# Tuning a nanobody against a winged helix-turn-helix protein

The target is a bacterial winged helix-turn-helix domain-containing protein, or possibly one domain of it. The site spans helices bearing hydrophobic and charged side chains, a neighboring loop and the C-terminal tail.

Target sequence: MAVPTYDLFIEPVLRYLAAHPEGVSAKDAHEAAADVLCVSDEDRQELLPSGAQLIYKNRAGWAHDRLKRAGLSSSPRRGTWKILRRDLIL

Starting nanobody: EVQLVESGGGLVQPGRSLTLSCAASGFTFSSSGMGWYRQAPGKQRELVAAIMEGLGISSDSVKGRFTISRDNAKNSIYLQMNSLRPEDTALYYCAAFPFSSPENYWGQGTQVTVSS

Computed backbone of the complex, before any changes:
Amino acid sequence: MAVPTYDLFIEPVLRYLAAHPEGVSAKDAHEAAADVLCVSDEDRQELLPSGAQLIYKNRAGWAHDRLKRAGLSSSPRRGTWKILRRDLIL
Amino acid sequence: EVQLVESGGGLVQPGRSLTLSCAASGFTFSSSGMGWYRQAPGKQRELVAAIMEGLGISSDSVKGRFTISRDNAKNSIYLQMNSLRPEDTALYYCAAFPFSSPENYWGQGTQVTVSS
Repeated sequence: MAVPTYDLFIEPVLRYLAAHPEGVSAKDAHEAAADVLCVSDEDRQELLPSGAQLIYKNRAGWAHDRLKRAGLSSSPRRGTWKILRRDLIL
Repeated sequence: EVQLVESGGGLVQPGRSLTLSCAASGFTFSSSGMGWYRQAPGKQRELVAAIMEGLGISSDSVKGRFTISRDNAKNSIYLQMNSLRPEDTALYYCAAFPFSSPENYWGQGTQVTVSS
């Protein structure tokens, strides 16, 4: 029913970046992660209490911030997310 | 208090294998990313491998030779290092990235020396 917490966005974002090592738009990464997490179209319309941003985009953004601070990804330019390490180890 | 204790370092010959271990405590292990970093003399610390929940990645410099794994029951991560080369010589650090905290945490490091 609700948008998952930001920590649940971390693996879907990382997996998407790993699948597209040349870099992706942040918009595409938001959608790919929301698709994996089965976030409904209705839930993708929910705004933060401030009204400033959609909740699922905000949480995907915090997930990417965590990945950047761990040294796994970067924002080489505004709106572009890119993995710094490309091999999947499953 | 977060504690990360690395072990398994040592002196090995080129082409051999070594397994590093890191035991973690002081945080919710299952709600954290974990990683291995290394620093050679005169160089900046670099990522070797990291694991977020069940998905791991490794750096291009060690591609295909090093594998990270985690065991949530033992609050531990491991680094299997195969086909070791002299350029892998470094101090290897365990790191933790708890999801509930903006901070990263580091162990004291374990030395790996690859030499004839």

All structures and binding effects here are computed, not measured. Numbering is sequential along each chain rather than by antibody convention. Each step mutates the running best, initially the starting nanobody.

## Step 1: P102S

Binder P102, in CDR3, grazes target R66 and R69. What does serine do here?

Result: Predicted affinity falls, and no reliable pose emerges. Proline's rigidity may help shape the loop.

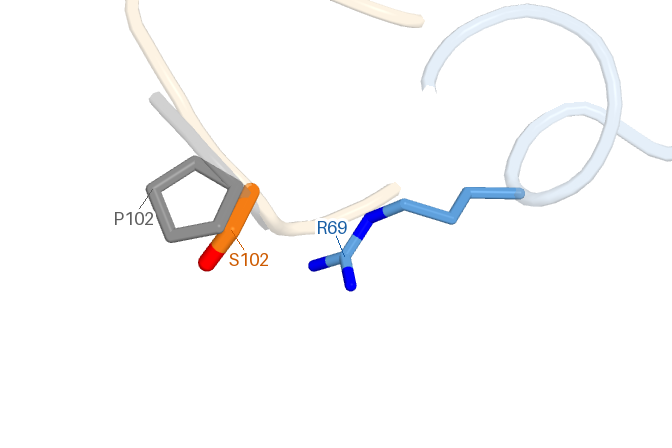
P102S near target R69, with the old side chain gray, the new one orange and target residues blue. Here and below, any dashes link polar atoms that lie close in one sampled model; the text counts only contacts that most of the models share.

## Step 2: S59A and P102S

In CDR2, binder S59 rests against target R85. What if it becomes alanine while P102, near target R66 and R69, becomes serine?

Result: The pair is predicted to bind worse, with no dependable pose. P102S alone could account for the decline.

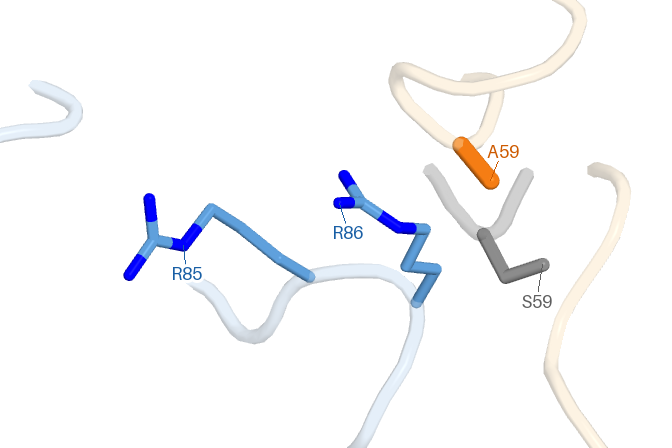
S59A beside target R85 and R86.

## Step 3: S59Q and F97Y

Binder S59 meets target R85, while F97 in CDR3 lies against target R66 and A70. How do the larger glutamine and tyrosine fare?

Result: They are predicted to destabilize the complex. The pose is too uncertain to explain why, and neither mutation can be singled out.

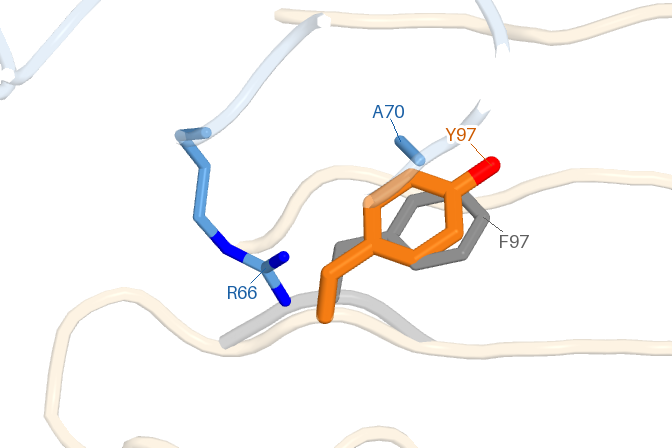
F97Y laid onto the earlier design's pose, with target R66 and A70.

## Step 4: G56T and I57V

In CDR2, binder G56 shares a backbone hydrogen bond with target I89, and I57 contacts target L14, L72, I83, R85 and D87. What follows from enlarging the first and shortening the second?

Result: Predicted affinity rises, and both mutations join the running best. The pose shifts, leaving V57 against target L72 and T56 brushing I89 and L90. Binder S58 and D60 now pair their backbones with target I89 and D87, respectively. This realignment along the tail may explain the gain, though neither mutation is tested alone.

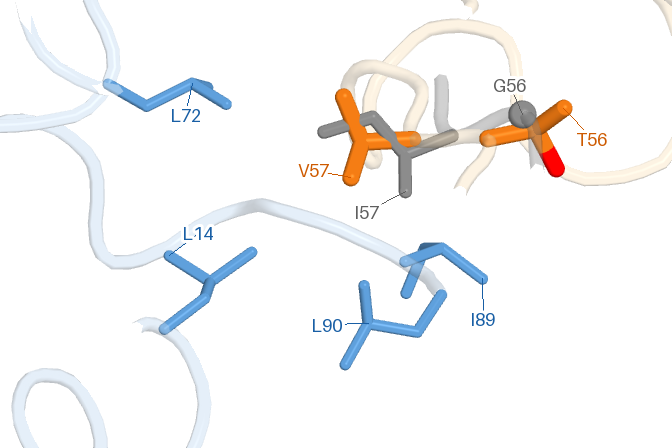
G56T and I57V with target L14, L72, I89 and L90, the old binder laid onto the new pose.

## Step 5: S59Y

Binder S59 now only skims target R85 and D87. What does a tyrosine ring change?

Result: The variant is predicted to bind better and becomes the running best. Y59 lies against target R85, D87 and L88, and binder E53 gains contact with target Y6. The ring probably covers tail surface beyond serine's reach.

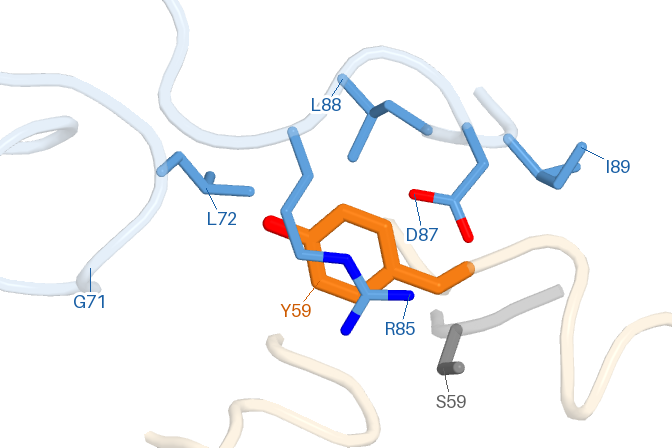
S59Y among target R85, D87 and L88.

## Step 6: S32A and M52L

Binder S32 in CDR1 has no lasting target contact, while M52 in CDR2 touches target L67 and A70. How do alanine and leucine compare?

Result: They are predicted to stabilize the complex, and both carry forward. A32 grazes target R66. L52 keeps methionine's partners and adds target I10, which binder L55 now reaches too. Branched leucine may fit this hydrophobic patch more snugly, but alanine could also contribute.

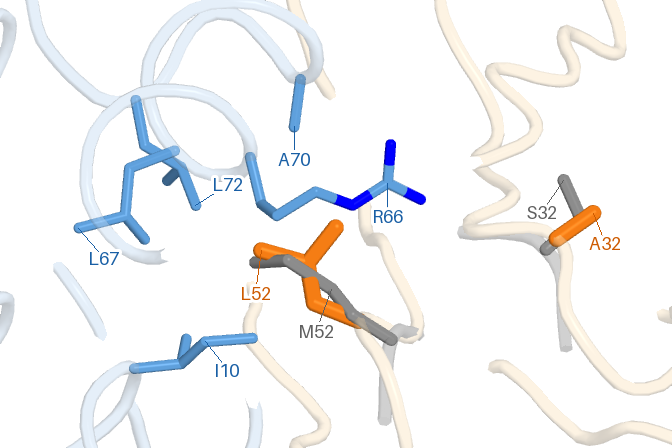
S32A and M52L with target I10, R66, L67 and A70.

## Step 7: A32L and Y59F

Binder A32 brushes target R66, and Y59 covers target R85, D87 and L88. What if the first grows and the second loses its hydroxyl?

Result: Predicted affinity is about unchanged, so the running best stays. L32 still only brushes R66, while F59 keeps the tail contacts and adds target L72. The hydroxyl appears dispensable.

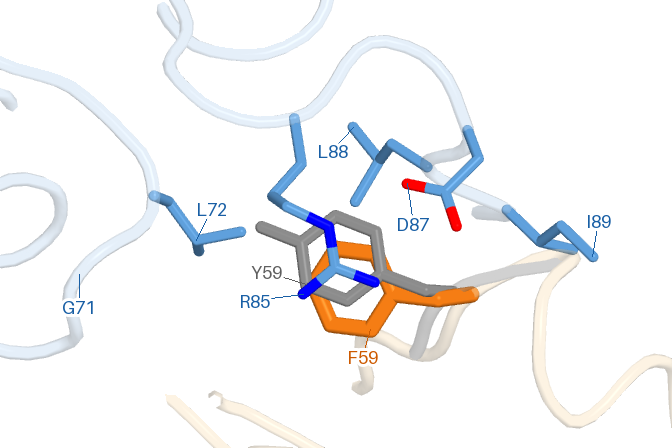
Y59F with target L72, R85, D87 and L88.

## Step 8: A32W and N104E

Binder A32 sits near target R66, and N104 in CDR3 hydrogen-bonds to the backbone and side chain of target R69. What do a bulky ring and a negative charge bring?

Result: Predicted affinity falls sharply. W32 reaches target I10 and R66, and E104 trades the hydrogen bonds for a salt bridge to R69. Binder L52 loses target I10, L67 and A70. Tryptophan may crowd it out, although either mutation could be responsible.

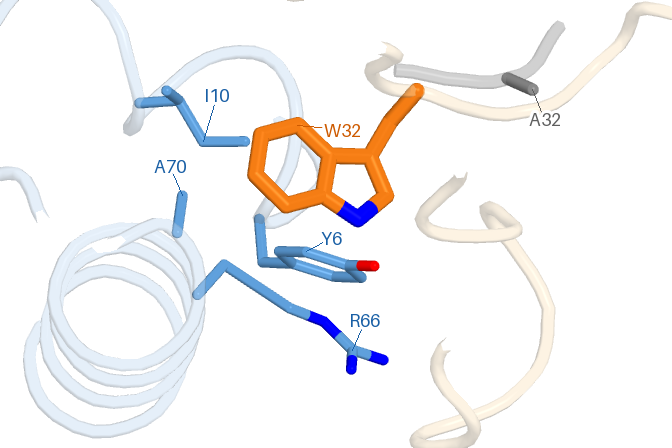
A32W with target I10 and R66, the old binder laid onto the new pose.

## Step 9: Y59S

Binder Y59 lies along target R85, D87 and L88. What happens when serine returns?

Result: Predicted affinity holds roughly steady, and the running best keeps tyrosine. S59 makes only light contact with the tail. The contacts do not reconcile this with step 5; perhaps the ring matters less once A32 and L52 are present.

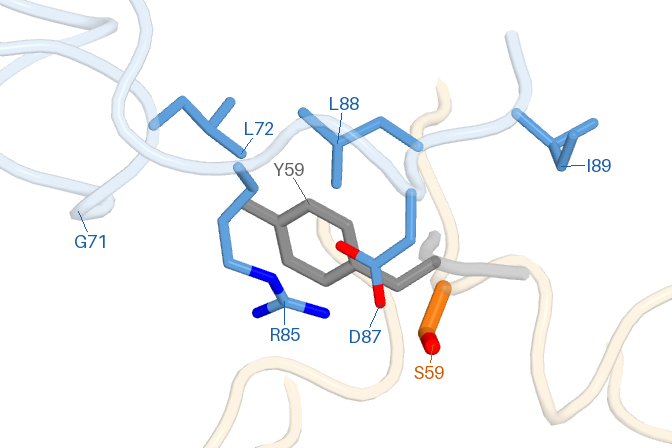
Y59S with target R85, D87, L88 and I89.

## Step 10: L52V

Binder L52 nestles among target I10, L67 and A70. How does the shorter valine do?

Result: It is predicted to bind worse. V52 touches target I10 and R66 but misses L67 and A70, and binder E53 and F97 lose their polar bonds to R66. Valine seems too short to span the patch.

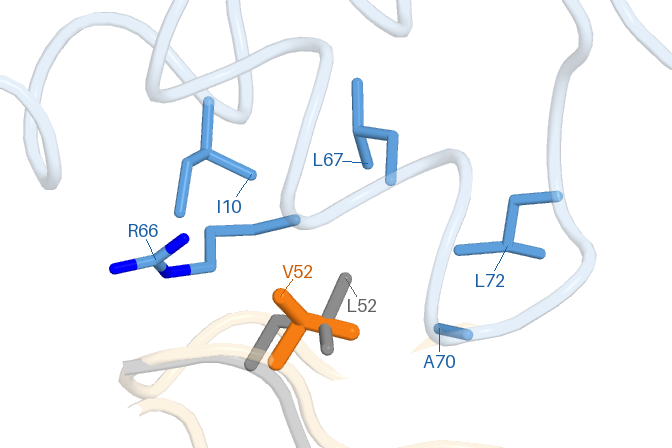
L52V with target I10, R66, L67 and A70.

## Step 11: P98Y and N104W

In CDR3, binder N104 and the backbone of P98 both hydrogen-bond to target R69. What if both positions turn aromatic?

Result: The pair is predicted to destabilize the complex greatly. Y98 merely grazes target Y6, while W104 leans on target R69 and A70 without hydrogen bonds. Lost polar contacts and an altered loop shape are both plausible causes.

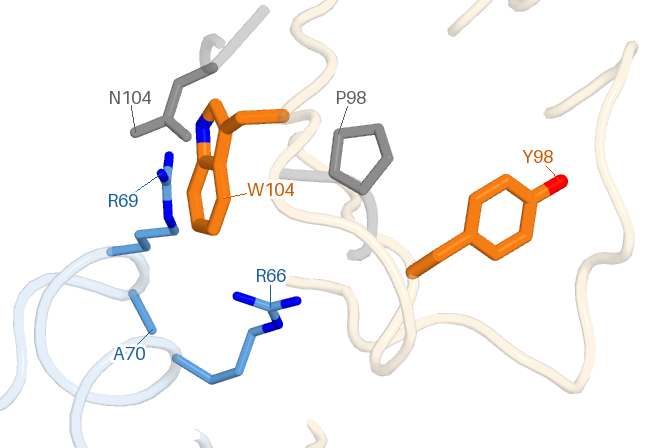
P98Y and N104W with target R66, R69 and A70.

## Step 12: L55F

Binder L55 in CDR2 contacts target I10, E11 and L90. How does phenylalanine suit this spot?

Result: Predicted affinity falls. F55 exchanges target I10 for L14, and binder L52 loses target L67. The larger ring may disturb its neighbor's fit.

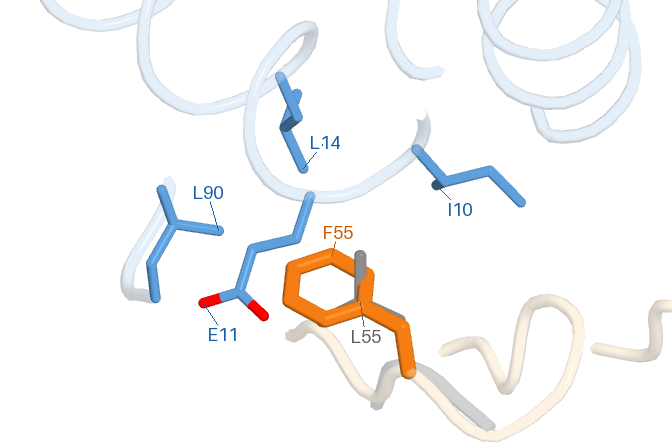
L55F with target I10, E11, L14 and L90.

## Step 13: E53D

Binder E53 in CDR2 forms a salt bridge with target R66, hydrogen-bonds to Y6 and touches D7 and I10. What does the same charge do on a shorter side chain?

Result: The variant is predicted to bind worse. D53 contacts only target D7, another acid. Glutamate's extra carbon probably lets the charge reach its partners.

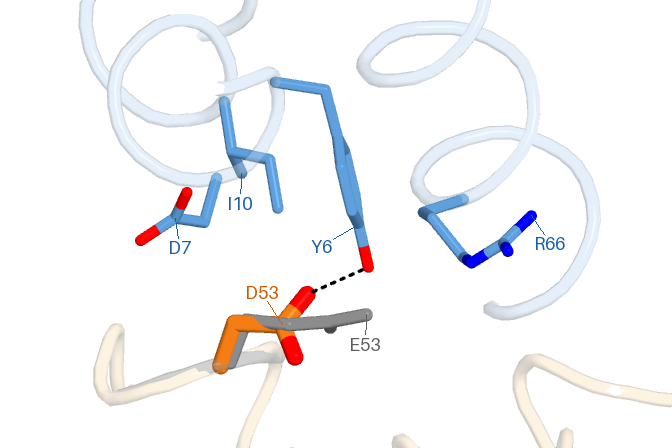
E53D with target Y6, D7, I10 and R66.

## Step 14: V57I and F97Q

Binder V57 rests on target L72 and L90, and binder F97 on target R69 and A70, its backbone bonded to R66. What comes of isoleucine and glutamine here?

Result: Together they are predicted to destabilize the complex. I57 swaps target L90 for L88, Q97 keeps the same partners, and binder F99 loses target W62. Polar glutamine may cover this surface less well, but the two effects cannot be separated.

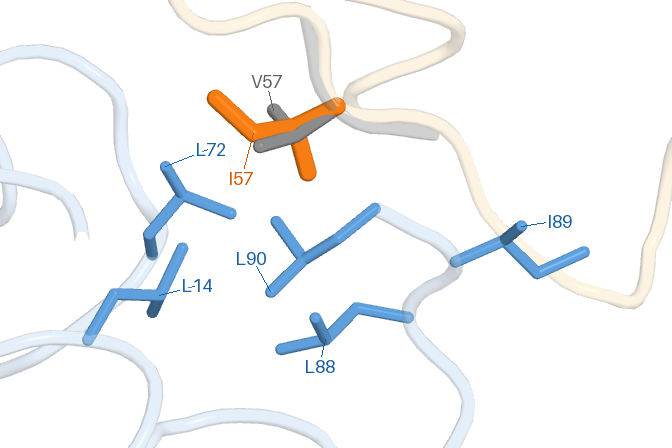
V57I with target L72, L88 and L90.

## Step 15: Y59Q and N104E

Binder Y59 covers target R85, D87 and L88, while N104 hydrogen-bonds to target R69. How do glutamine and glutamate serve?

Result: The design is predicted to bind far worse and yields no trustworthy pose. Since position 59 tolerates serine and step 8 also includes N104E, glutamate is the likelier cause, though unproven.

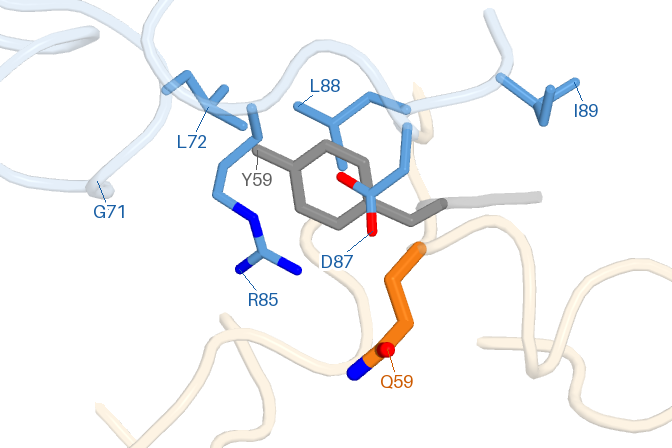
Y59Q with target R85, D87 and L88.

## Step 16: E53F

Binder E53 links target Y6 and R66 beside hydrophobic I10. What if phenylalanine takes its place?

Result: Predicted affinity falls steeply. The pose shifts, placing F53 against target I10, E11 and L14, with a backbone hydrogen bond to R15. These contacts apparently cannot replace glutamate's polar links.

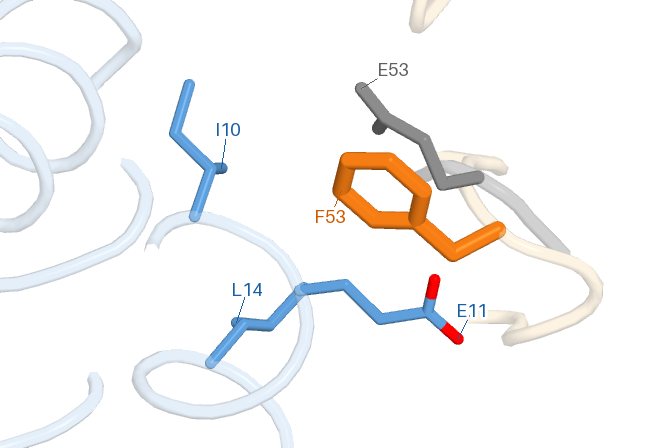
E53F with target I10, E11 and L14, the old binder laid onto the new pose.

## Step 17: N104Y

Binder N104 holds both the backbone and side chain of target R69. What does tyrosine do here?

Result: It is predicted to destabilize the complex severely. Y104 hydrogen-bonds to the backbones of target R69 and A70 but lacks the bond to the arginine side chain, and binder L52 loses target L67. Compact asparagine likely satisfies R69 without disturbing the wider interface.

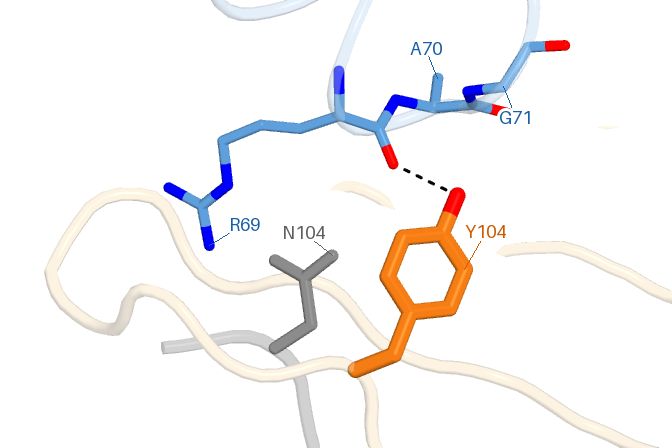
N104Y with target R69, A70 and G71.

## What this target wants from a binder

The best design comes from step 6 and carries S32A, M52L, G56T, I57V and S59Y. It is predicted to bind far better than the start, with moderate confidence in the modelled interface.

Final sequence: EVQLVESGGGLVQPGRSLTLSCAASGFTFSSAGMGWYRQAPGKQRELVAAILEGLTVSYDSVKGRFTISRDNAKNSIYLQMNSLRPEDTALYYCAAFPFSSPENYWGQGTQVTVSS

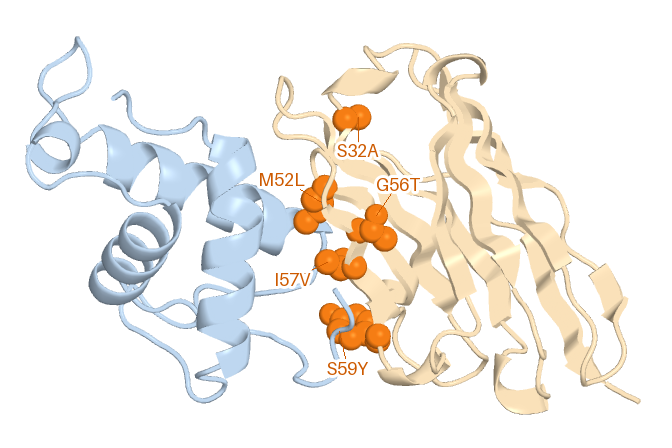
The final complex, with the target pale blue, the binder pale orange and side chains that differ from the start as orange spheres.

In CDR2, the predictions favor leucine at 52 against target I10, L67 and A70, leucine at 55 beside it, and glutamate at 53 to reach target Y6 and R66. They favor binder T56 and V57 as a pair, with the backbones of 58 and 60 bonded to the target's tail. Binder position 59 is more forgiving, accepting tyrosine, phenylalanine or serine.

In CDR3, they favor keeping F97 against target R69 and A70, proline at 102, and especially asparagine at 104 to hydrogen-bond with R69. They argue against shortening binder residues 52 or 53 and against aromatic rings at 53, 55 or 104, where new contacts come at the expense of existing ones.